Biochemist: The target is a DUF5004 domain-containing protein from Adhaeribacter: MKNTFRLLTVACVFLFAACDDEDEEANLNRTQLLTSGAWQISSSTVNPARDFNGDGTPETDLTQFIKPCNLDDITIYKTDKTYSEEEGATKCNPASPQVYGTGTWSLGNNDTELTTTATGASSSITYKIEEISANSLRLSQEVTDSSGATYTFTSTWKH

The starting minibinder is: QEREYELRFNDEVFRFKLKPGETAFFLAKDDGFPVMVKIDKDGKAVVSSNRPLTAKIKVEVKRLQ

Predicted starting complex, target first:
């Protein structure tokens, strides 16, 4: 047994059971990922395309409509199940408070759905979490219009 | 039954007609994100977006008739 490493037949497999070598990144849960930092929007899309600006051309890219002074805004999900929304370096309205929104959040449906309730709101919003990682969050909603057509709205957030 | 509604989004005003279960879509000009209004079975407006709505993004819906 002096050559325990020579016990290669099983040691490689065991490695994850008894490692003094570290494999530390594997255990972040979705709550830890969501609360790990400030989220800044990187994209907003709709599929299929819809004509939002009335020019007769359907658009998929809604990010183009976000004013630059709102692109640096951030959302922070906190471990106490609250969230805040904050201006960033710039404000479209200089009188706006730096923290301009708060509410509560929860994860549901085996941590595949994020539900938010803004402070004072009478209803909640539930998003599907399409992807979450250490630096990326992708949320979606499906909406059905009066004609029966279904649209998926997707937002991607980074930090 | 189809009814007429007014959505106030900050300084923007939209008027639209909806039946219960239908959804109307608007693009918030100042923030560039969609605002969806659905009338529930009790006739109340449910407002949503692809991100949380907050006091910075003031959205009010009222029935006009």
């Amino acid at each position: 047994m002096k050559n325990t490493f020579r016990l290669l037949t099983v040691a490689c497999v065991f490695l994850f059971a008894a490692c003094d070598d570290e494999d530390e990144e594997a255990n972040l849960n979705r709550t830890q990922l969501l609360t790990s930092g400030a989220w800044q929007i990187s994209s907003s899309t709709v599929n299929p395309a819809r004509d939002f600006n009335g020019d007769g051309t359907p658009e998929t890219d809604l990010t183009q409509f976000i004013k630059p002074c709102n692109l640096d805004d951030i959302t922070i999900y906190k471990t106490d199940k609250t969230y805040s929304e904050e201006e960033g370096a710039t404000k479209c309205n200089p009188a706006s408070p730096q923290v301009y929104g708060t509410g509560t959040w929860s994860l549901g449906n085996n941590d595949t759905e994020l539900t938010t309730t803004a402070t004072g709101a009478s209803s909640s919003i539930t998003y599907k979490i399409e992807e979450i990682s250490a630096n990326s969050l992708r949320l979606s909603q499906e909406v059905t219009d009066s004609s029966g057509a279904t649209y998926t709205f997707t937002s991607t957030w980074k930090h | 039954q189809e009814r007429e509604y007014e959505l106030r989004f900050n300084d923007e005003v939209f008027r639209f007609k909806l039946k219960p279960g239908e959804t109307a879509f608007f693009l918030a000009k100042d923030d560039g994100f969609p605002v969806m209004v659905k009338i529930d079975k009790d006739g109340k407006a449910v407002v949503s977006s692809n991100r949380p709505l907050t006091a910075k993004i003031k959205v009010e819906v009222k029935r006009l008739q």

Structural biologist: All the structures, and the effect of every swap, are computed predictions rather than measurements.

Biochemist: The first binder mutant is p.Gly32Glu/p.Ser48Phe. Gly32 grazes target Leu62, Phe65 and Ile66, and Ser48 rests on target Ile125. Is this predicted to be a better binder?

Structural biologist: No, a poorer one, so the start remains our baseline, the best design so far. The mutant cannot be placed reliably on the target. Either larger side chain might crowd the interface.

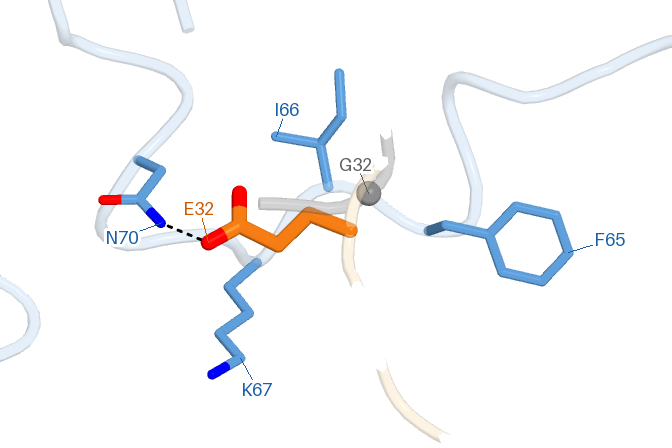
Binder swap p.Gly32Glu, with the old residue gray, the new one orange, and target Phe65, Ile66, Lys67 and Asn70 blue. The close-ups each come from a single predicted structure, whose polar contacts are dashed; the discussion ignores those that don't recur across predictions.

Biochemist: Binder Val46 just brushes target Ser123. What is the net effect of p.Val46Tyr?

Structural biologist: Essentially none on predicted binding. Tyrosine makes fuller contact with Ser123, apparently to little benefit, and Val46 stays.

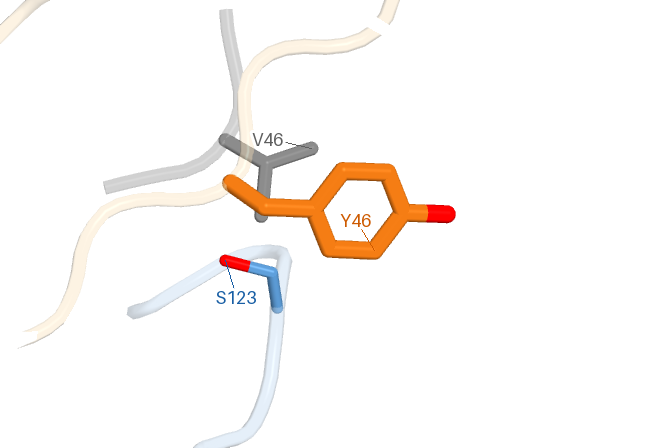
Binder swap p.Val46Tyr beside target Ser123.

Biochemist: Binder Phe25 lies against target Arg50, Val143, Asp145, Tyr151 and Phe153. Binder Lys56 forms salt bridges with target Asp73 and Glu87, hydrogen-bonds to Asn70 and touches Tyr100. Is p.Phe25Glu/p.Lys56Leu an improvement?

Structural biologist: No, a predicted step backward, with no dependable placement. Putting a charge on a largely hydrophobic patch could be costly, as could removing the salt bridges.

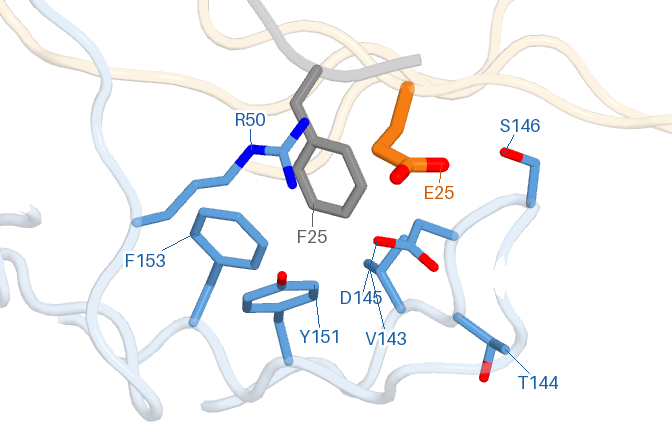
Binder swap p.Phe25Glu, laid onto the earlier design's pose, near target Arg50, Val143, Tyr151 and Phe153.

Biochemist: Binder Glu22 contacts target Ser146, and Met36 meets target Val143 and Phe153. Is it true that p.Glu22Lys/p.Met36Gln would impair recognition?

Structural biologist: True, as modelled, and the baseline stands. No clear complex emerges. Polar glutamine may suit that greasy surface poorly, though the charge reversal could also matter.

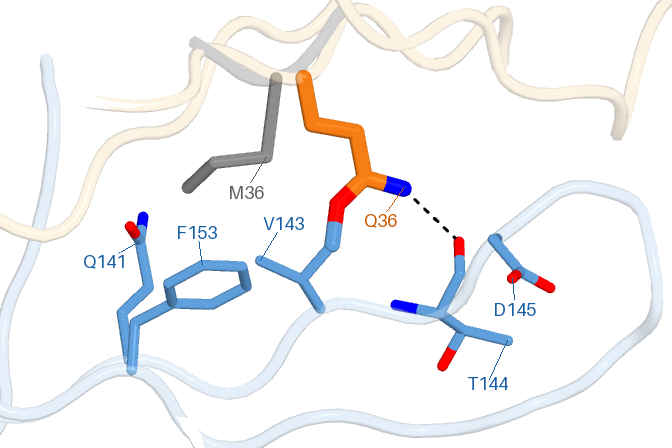
Binder swap p.Met36Gln near target Gln141, Val143 and Phe153.

Biochemist: Binder Thr23 touches target Val143 and hydrogen-bonds to the backbone of Thr144. Does p.Thr23Tyr tend to improve or spoil binding?

Structural biologist: It tends to spoil predicted binding, leaving the docking uncertain. Tyrosine probably cannot fit where threonine's short side chain reaches the target backbone.

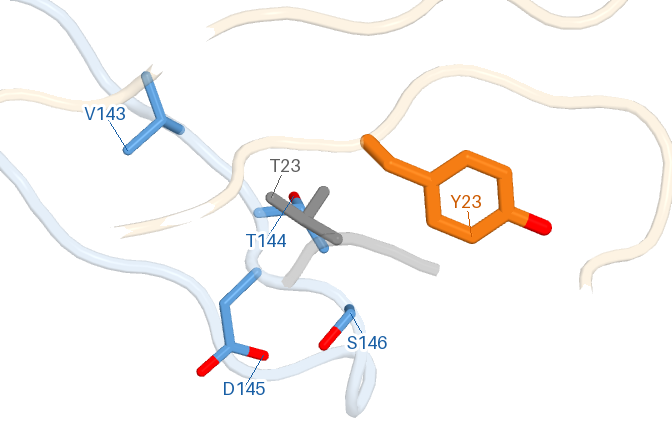
Binder swap p.Thr23Tyr beside target Val143 and Thr144.

Biochemist: Binder Leu27 nestles against target Phe52 and Phe65. Tighter or looser after p.Leu27Gly?

Structural biologist: Looser, by prediction, so Leu27 stays. There is no trustworthy arrangement to inspect, but glycine offers those rings no side chain and may also destabilize the binder's strand.

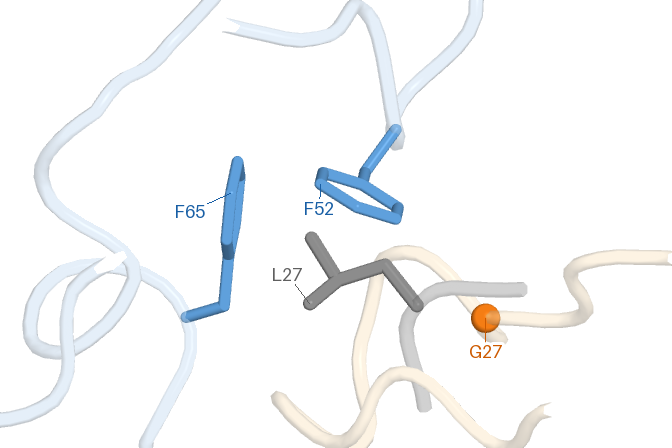
Binder swap p.Leu27Gly facing target Phe52 and Phe65.

Biochemist: Binder Met36 sits on target Val143 and Phe153, while Ala55 skims target Tyr100. Does p.Met36Phe/p.Ala55Leu make a better binder?

Structural biologist: Yes, it is predicted to, and it becomes the baseline. Phe36 keeps the same partners, and Leu55 still only skims Tyr100. A rigid ring may fill the hydrophobic patch better, but neither swap is tested alone.

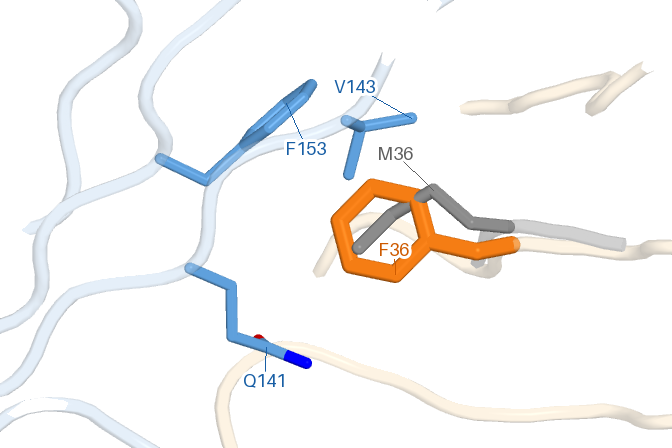
Binder swap p.Met36Phe near target Gln141, Val143 and Phe153.

Biochemist: Binder Glu22 touches target Ser146, and the backbone of binder Asn50 now hydrogen-bonds to target Gln141. What is the net effect of p.Glu22Lys/p.Asn50Asp?

Structural biologist: A net loss in computed binding. Lys22 retains Ser146, while Asp50 hydrogen-bonds to target Ser44 and, through its backbone, Ser155. These contacts do not explain the loss.

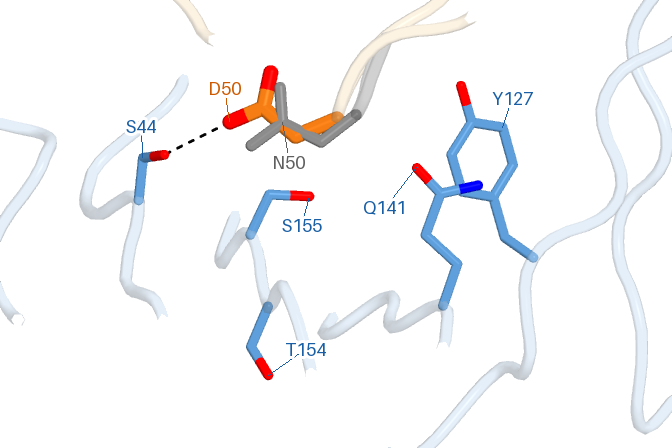
Binder swap p.Asn50Asp near target Ser44, Gln141 and Ser155.

Biochemist: With binder Glu22 still on target Ser146, and Phe36 on target Val143 and Phe153, is p.Glu22Gln/p.Phe36Leu an improvement?

Structural biologist: No, the prediction is a step backward, without a convincing complex. Leucine may cover the patch less fully than phenylalanine, although this pair cannot assign the blame.

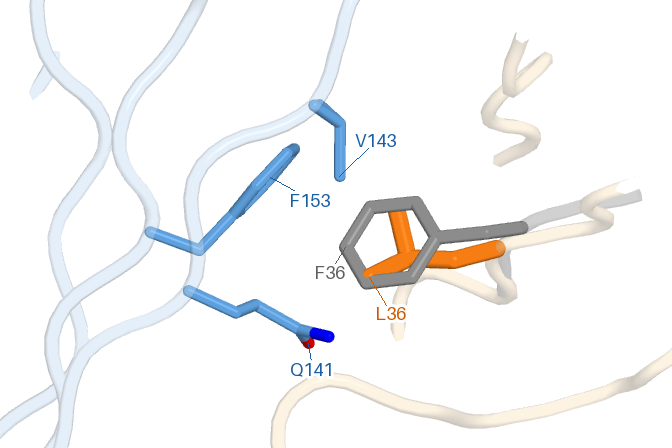
Binder swap p.Phe36Leu beside target Val143 and Phe153.

Biochemist: Binder Pro34, in a strand, contacts target Leu62 and Phe153. Suppose I say p.Pro34Val would impair recognition. True?

Structural biologist: Not true; predicted recognition improves, and Val34 joins the baseline. It meets target Phe52 and Phe153. Backbone hydrogen bonds appear from binder Thr23 to target Ser146 and from binder Gly32 to target Phe65, though binder Pro52 leaves target Thr116. Valine generally suits strands better than proline, which may help the sheet settle.

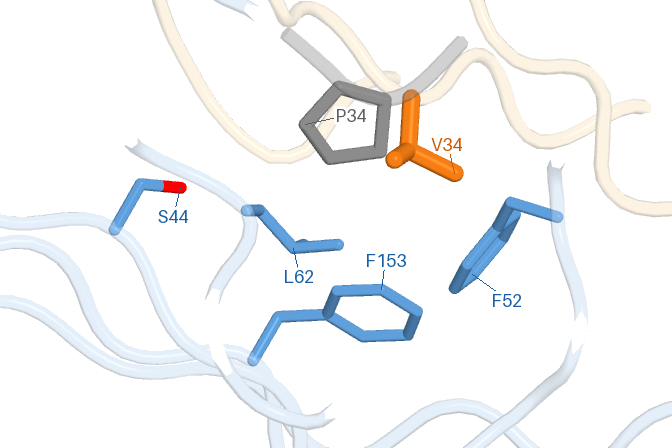
Binder swap p.Pro34Val among target Phe52, Leu62 and Phe153.

Biochemist: In a binder loop, Asn50 now leans on target Phe153, and Leu53 lightly contacts target Tyr83, Ala118 and Ile125. Does p.Asn50Leu/p.Leu53Ile improve or spoil binding?

Structural biologist: It is expected to spoil it, and neither swap is kept. Leu50 retains Phe153, Ile53 meets target Glu85, and hydrogen bonds around target Asn70 rearrange. Losing asparagine's polar group or reshaping the loop might be responsible.

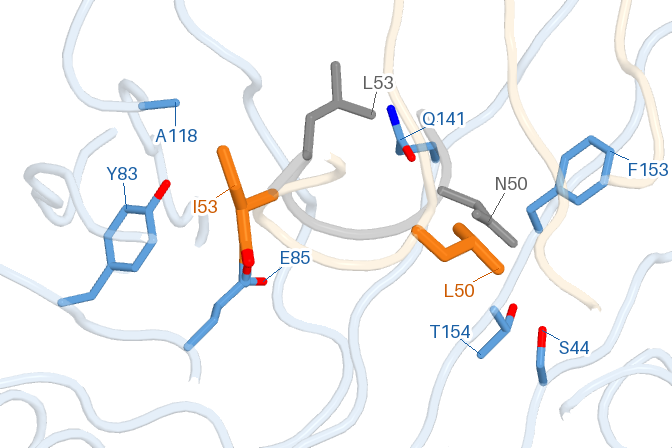
Binder swaps p.Asn50Leu/p.Leu53Ile near target Tyr83, Glu85 and Phe153.

Biochemist: Binder Glu22 rests against target Ser146, and Asp31 hydrogen-bonds to target Asn70. Tighter or looser after p.Glu22Gln/p.Asp31Thr?

Structural biologist: Tighter, as modelled, and both carry forward. Gln22 adds a hydrogen bond to the Ser146 backbone, while Thr31 only grazes target Phe65, Ile66 and Asn70. The new bond may help, as may shedding negative charge against an acidic target. Since Gln22 is acceptable here, Leu36 looks the likelier culprit in the earlier pairing.

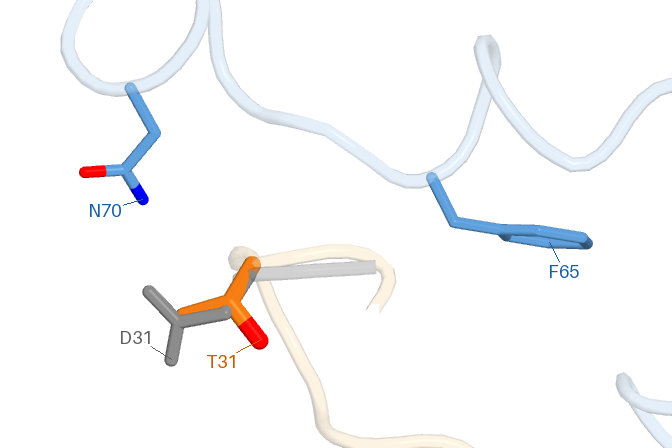
Binder swap p.Asp31Thr beside target Phe65 and Asn70.

Biochemist: Binder Leu27 contacts target Phe52 and Phe65, and Lys56 engages target Asn70, Asp73, Glu87 and Tyr100. Is p.Leu27Tyr/p.Lys56Val a better binder?

Structural biologist: No, a poorer one in the prediction. Tyr27 keeps both rings and adds target Asn53, but Val56 retains only Tyr100. The missing salt bridges and hydrogen bond are a plausible cause, though tyrosine's bulk may contribute.

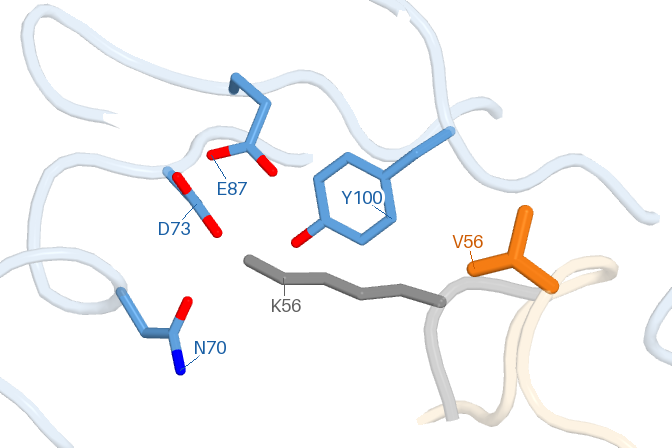
Binder swap p.Lys56Val with target Asn70, Asp73, Glu87 and Tyr100.

Biochemist: Binder Gln22 bonds to the target's Ser146 backbone, and Leu27 still meets target Phe52 and Phe65. What is the net effect of p.Gln22Leu/p.Leu27Gln?

Structural biologist: A large net loss in predicted binding. Both residues keep their neighbors, but the hydrogen bond at 22 disappears. Binder Gly32 also loses its bond to target Phe65, and binder Arg51 lets go of target Tyr127 and Trp157. A polar amide is probably a poor match for the two phenylalanines.

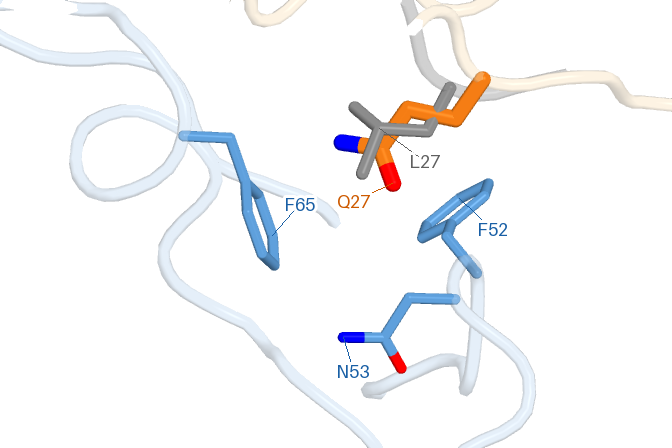
Binder swap p.Leu27Gln near target Phe52, Asn53 and Phe65.

Biochemist: Binder Phe36 and Asn50 both touch target Phe153, with Phe36 also on Val143. Is p.Phe36Asn/p.Asn50Lys an improvement?

Structural biologist: No, a large predicted step backward, and the baseline holds. The mutant finds no reliable position. Asparagine likely gives up hydrophobic coverage, while a long, charged lysine may fit the loop badly.

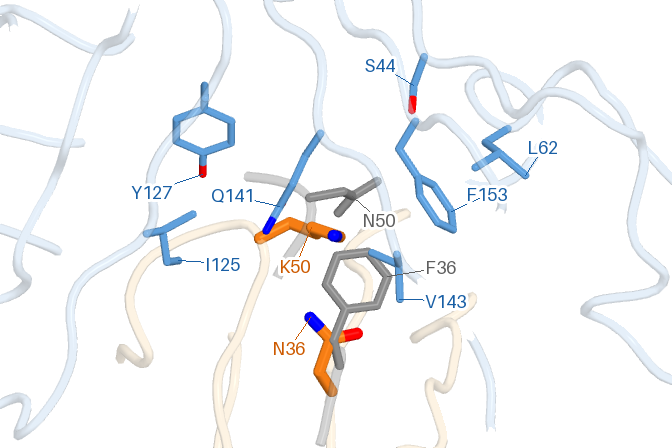
Binder swaps p.Phe36Asn/p.Asn50Lys near target Ser44, Val143 and Phe153.

Biochemist: Binder Thr54 lies against target Glu85 and Tyr100. Would it be true to say p.Thr54Ser impairs recognition?

Structural biologist: Not true; modelled recognition improves, so Ser54 enters the baseline. It keeps Tyr100, while binder Pro52 gains target Glu85 and binder Leu55 reaches target Pro97. Binder Asn50 eases off target Phe153, and Arg51 loses its bond to target Tyr127. Removing a methyl group may let the loop reseat.

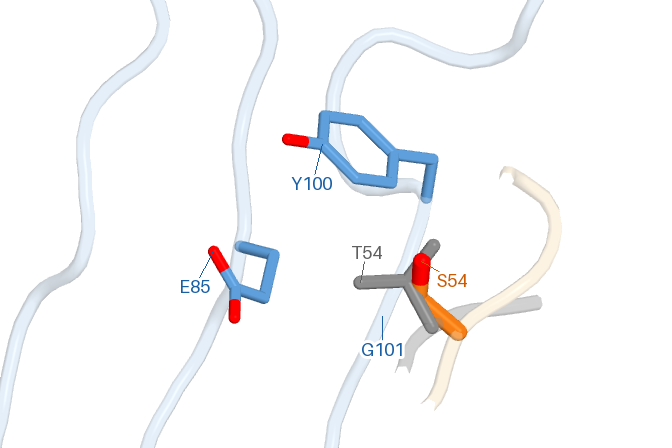
Binder swap p.Thr54Ser beside target Glu85, Tyr100 and Gly101.

Biochemist: Binder Asn50 now only brushes target Ser44, Tyr127, Gln141 and Phe153. Does p.Asn50Val tend to improve or spoil binding?

Structural biologist: It tends to spoil computed binding, so Asn50 stays. Val50 just skims Tyr127, and binder Val47, Arg51 and Pro52 lose contacts with target Ser123, Ile41 and Glu85, respectively. Asparagine may support a loop shape that positions its neighbors.

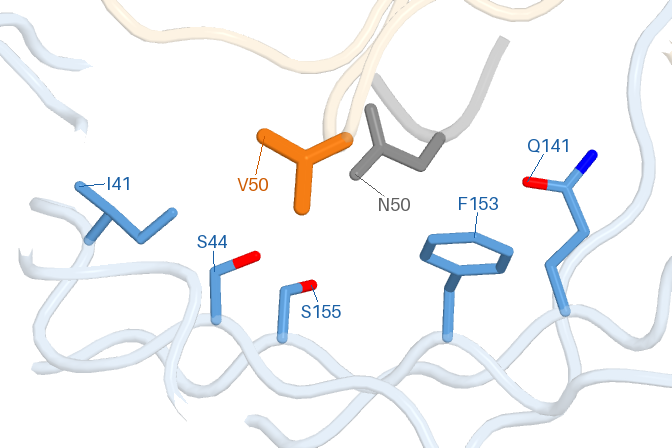
Binder swap p.Asn50Val near target Ser44, Gln141 and Phe153.

Biochemist: Binder Phe25 spreads across target Arg50, Phe52, Val143, Thr144, Asp145, Tyr151 and Phe153, while Leu27 meets target Phe52 and Phe65. Tighter or looser after p.Phe25Ala/p.Leu27Ile?

Structural biologist: Tighter, by prediction, and both are kept. Ala25 touches Phe52 and Phe153, its backbone bonding to Arg50, and Ile27 keeps both its partners. Binder Leu18 reaches target Ser146 and Gln22 gains target Asp145, although binder Thr23 and Asp30 lose some contacts. Removing the ring may let nearby residues approach, and isoleucine favors strands, but the credit cannot be divided.

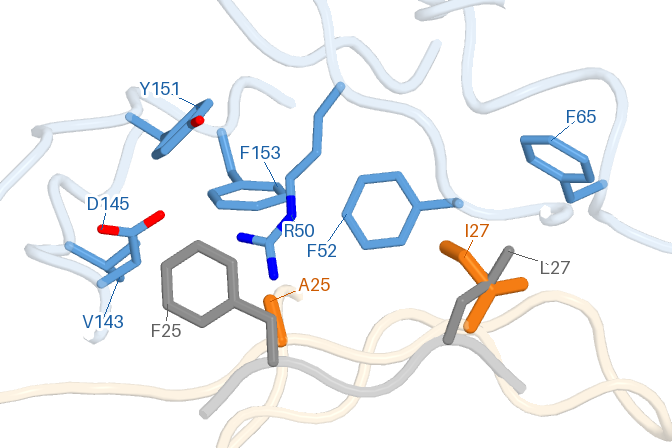
Binder swaps p.Phe25Ala/p.Leu27Ile with target Arg50, Phe52, Phe65 and Phe153.

Biochemist: Which design comes out best overall?

Structural biologist: That one, which is predicted to bind far better than the start and has a confidently modelled interface. It carries p.Glu22Gln/p.Phe25Ala/p.Leu27Ile/p.Asp31Thr/p.Pro34Val/p.Met36Phe/p.Thr54Ser/p.Ala55Leu, and its sequence is: QEREYELRFNDEVFRFKLKPGQTAAFIAKDTGFVVFVKIDKDGKAVVSSNRPLSLKIKVEVKRLQ

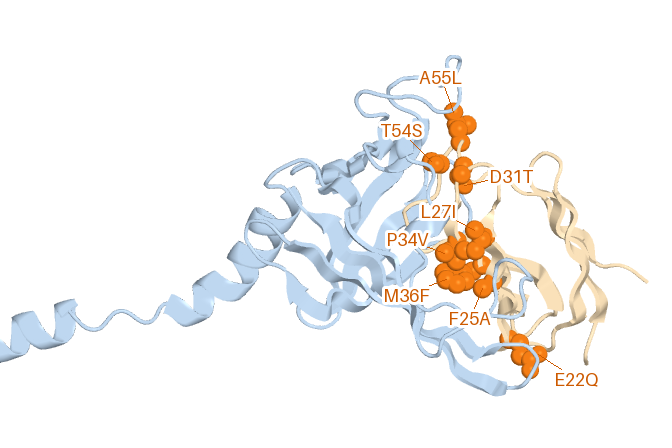
The final complex, with the target pale blue, the binder pale orange and side chains that differ from the start as orange spheres.

Biochemist: So what does this target want from a binder?

Structural biologist: The predictions favor a hydrophobic sheet face over target Phe52, Phe65, Val143 and Phe153. On the binder, that means a branched aliphatic residue at 27, valine at 34 and phenylalanine at 36. Alanine suffices at 25, at least alongside Ile27, so a residue with many contacts can still be replaceable.

Around that face, they favor polar anchors: binder Gln22 and Thr23 along the target backbone from Thr144 to Ser146, and binder Lys56 pairing with target Asp73 and Glu87. The binder loop does best with asparagine at 50 and a small serine at 54.

They argue against glycine at binder position 27, tyrosine at 23 and valine at 50, each tested alone. With less certainty, because the swaps come in pairs, they also discourage polar residues at 27 or 36, glutamate at 25, added bulk at 32 and 48 together, the other replacements tried for Asn50, and giving up the positive charge at 56.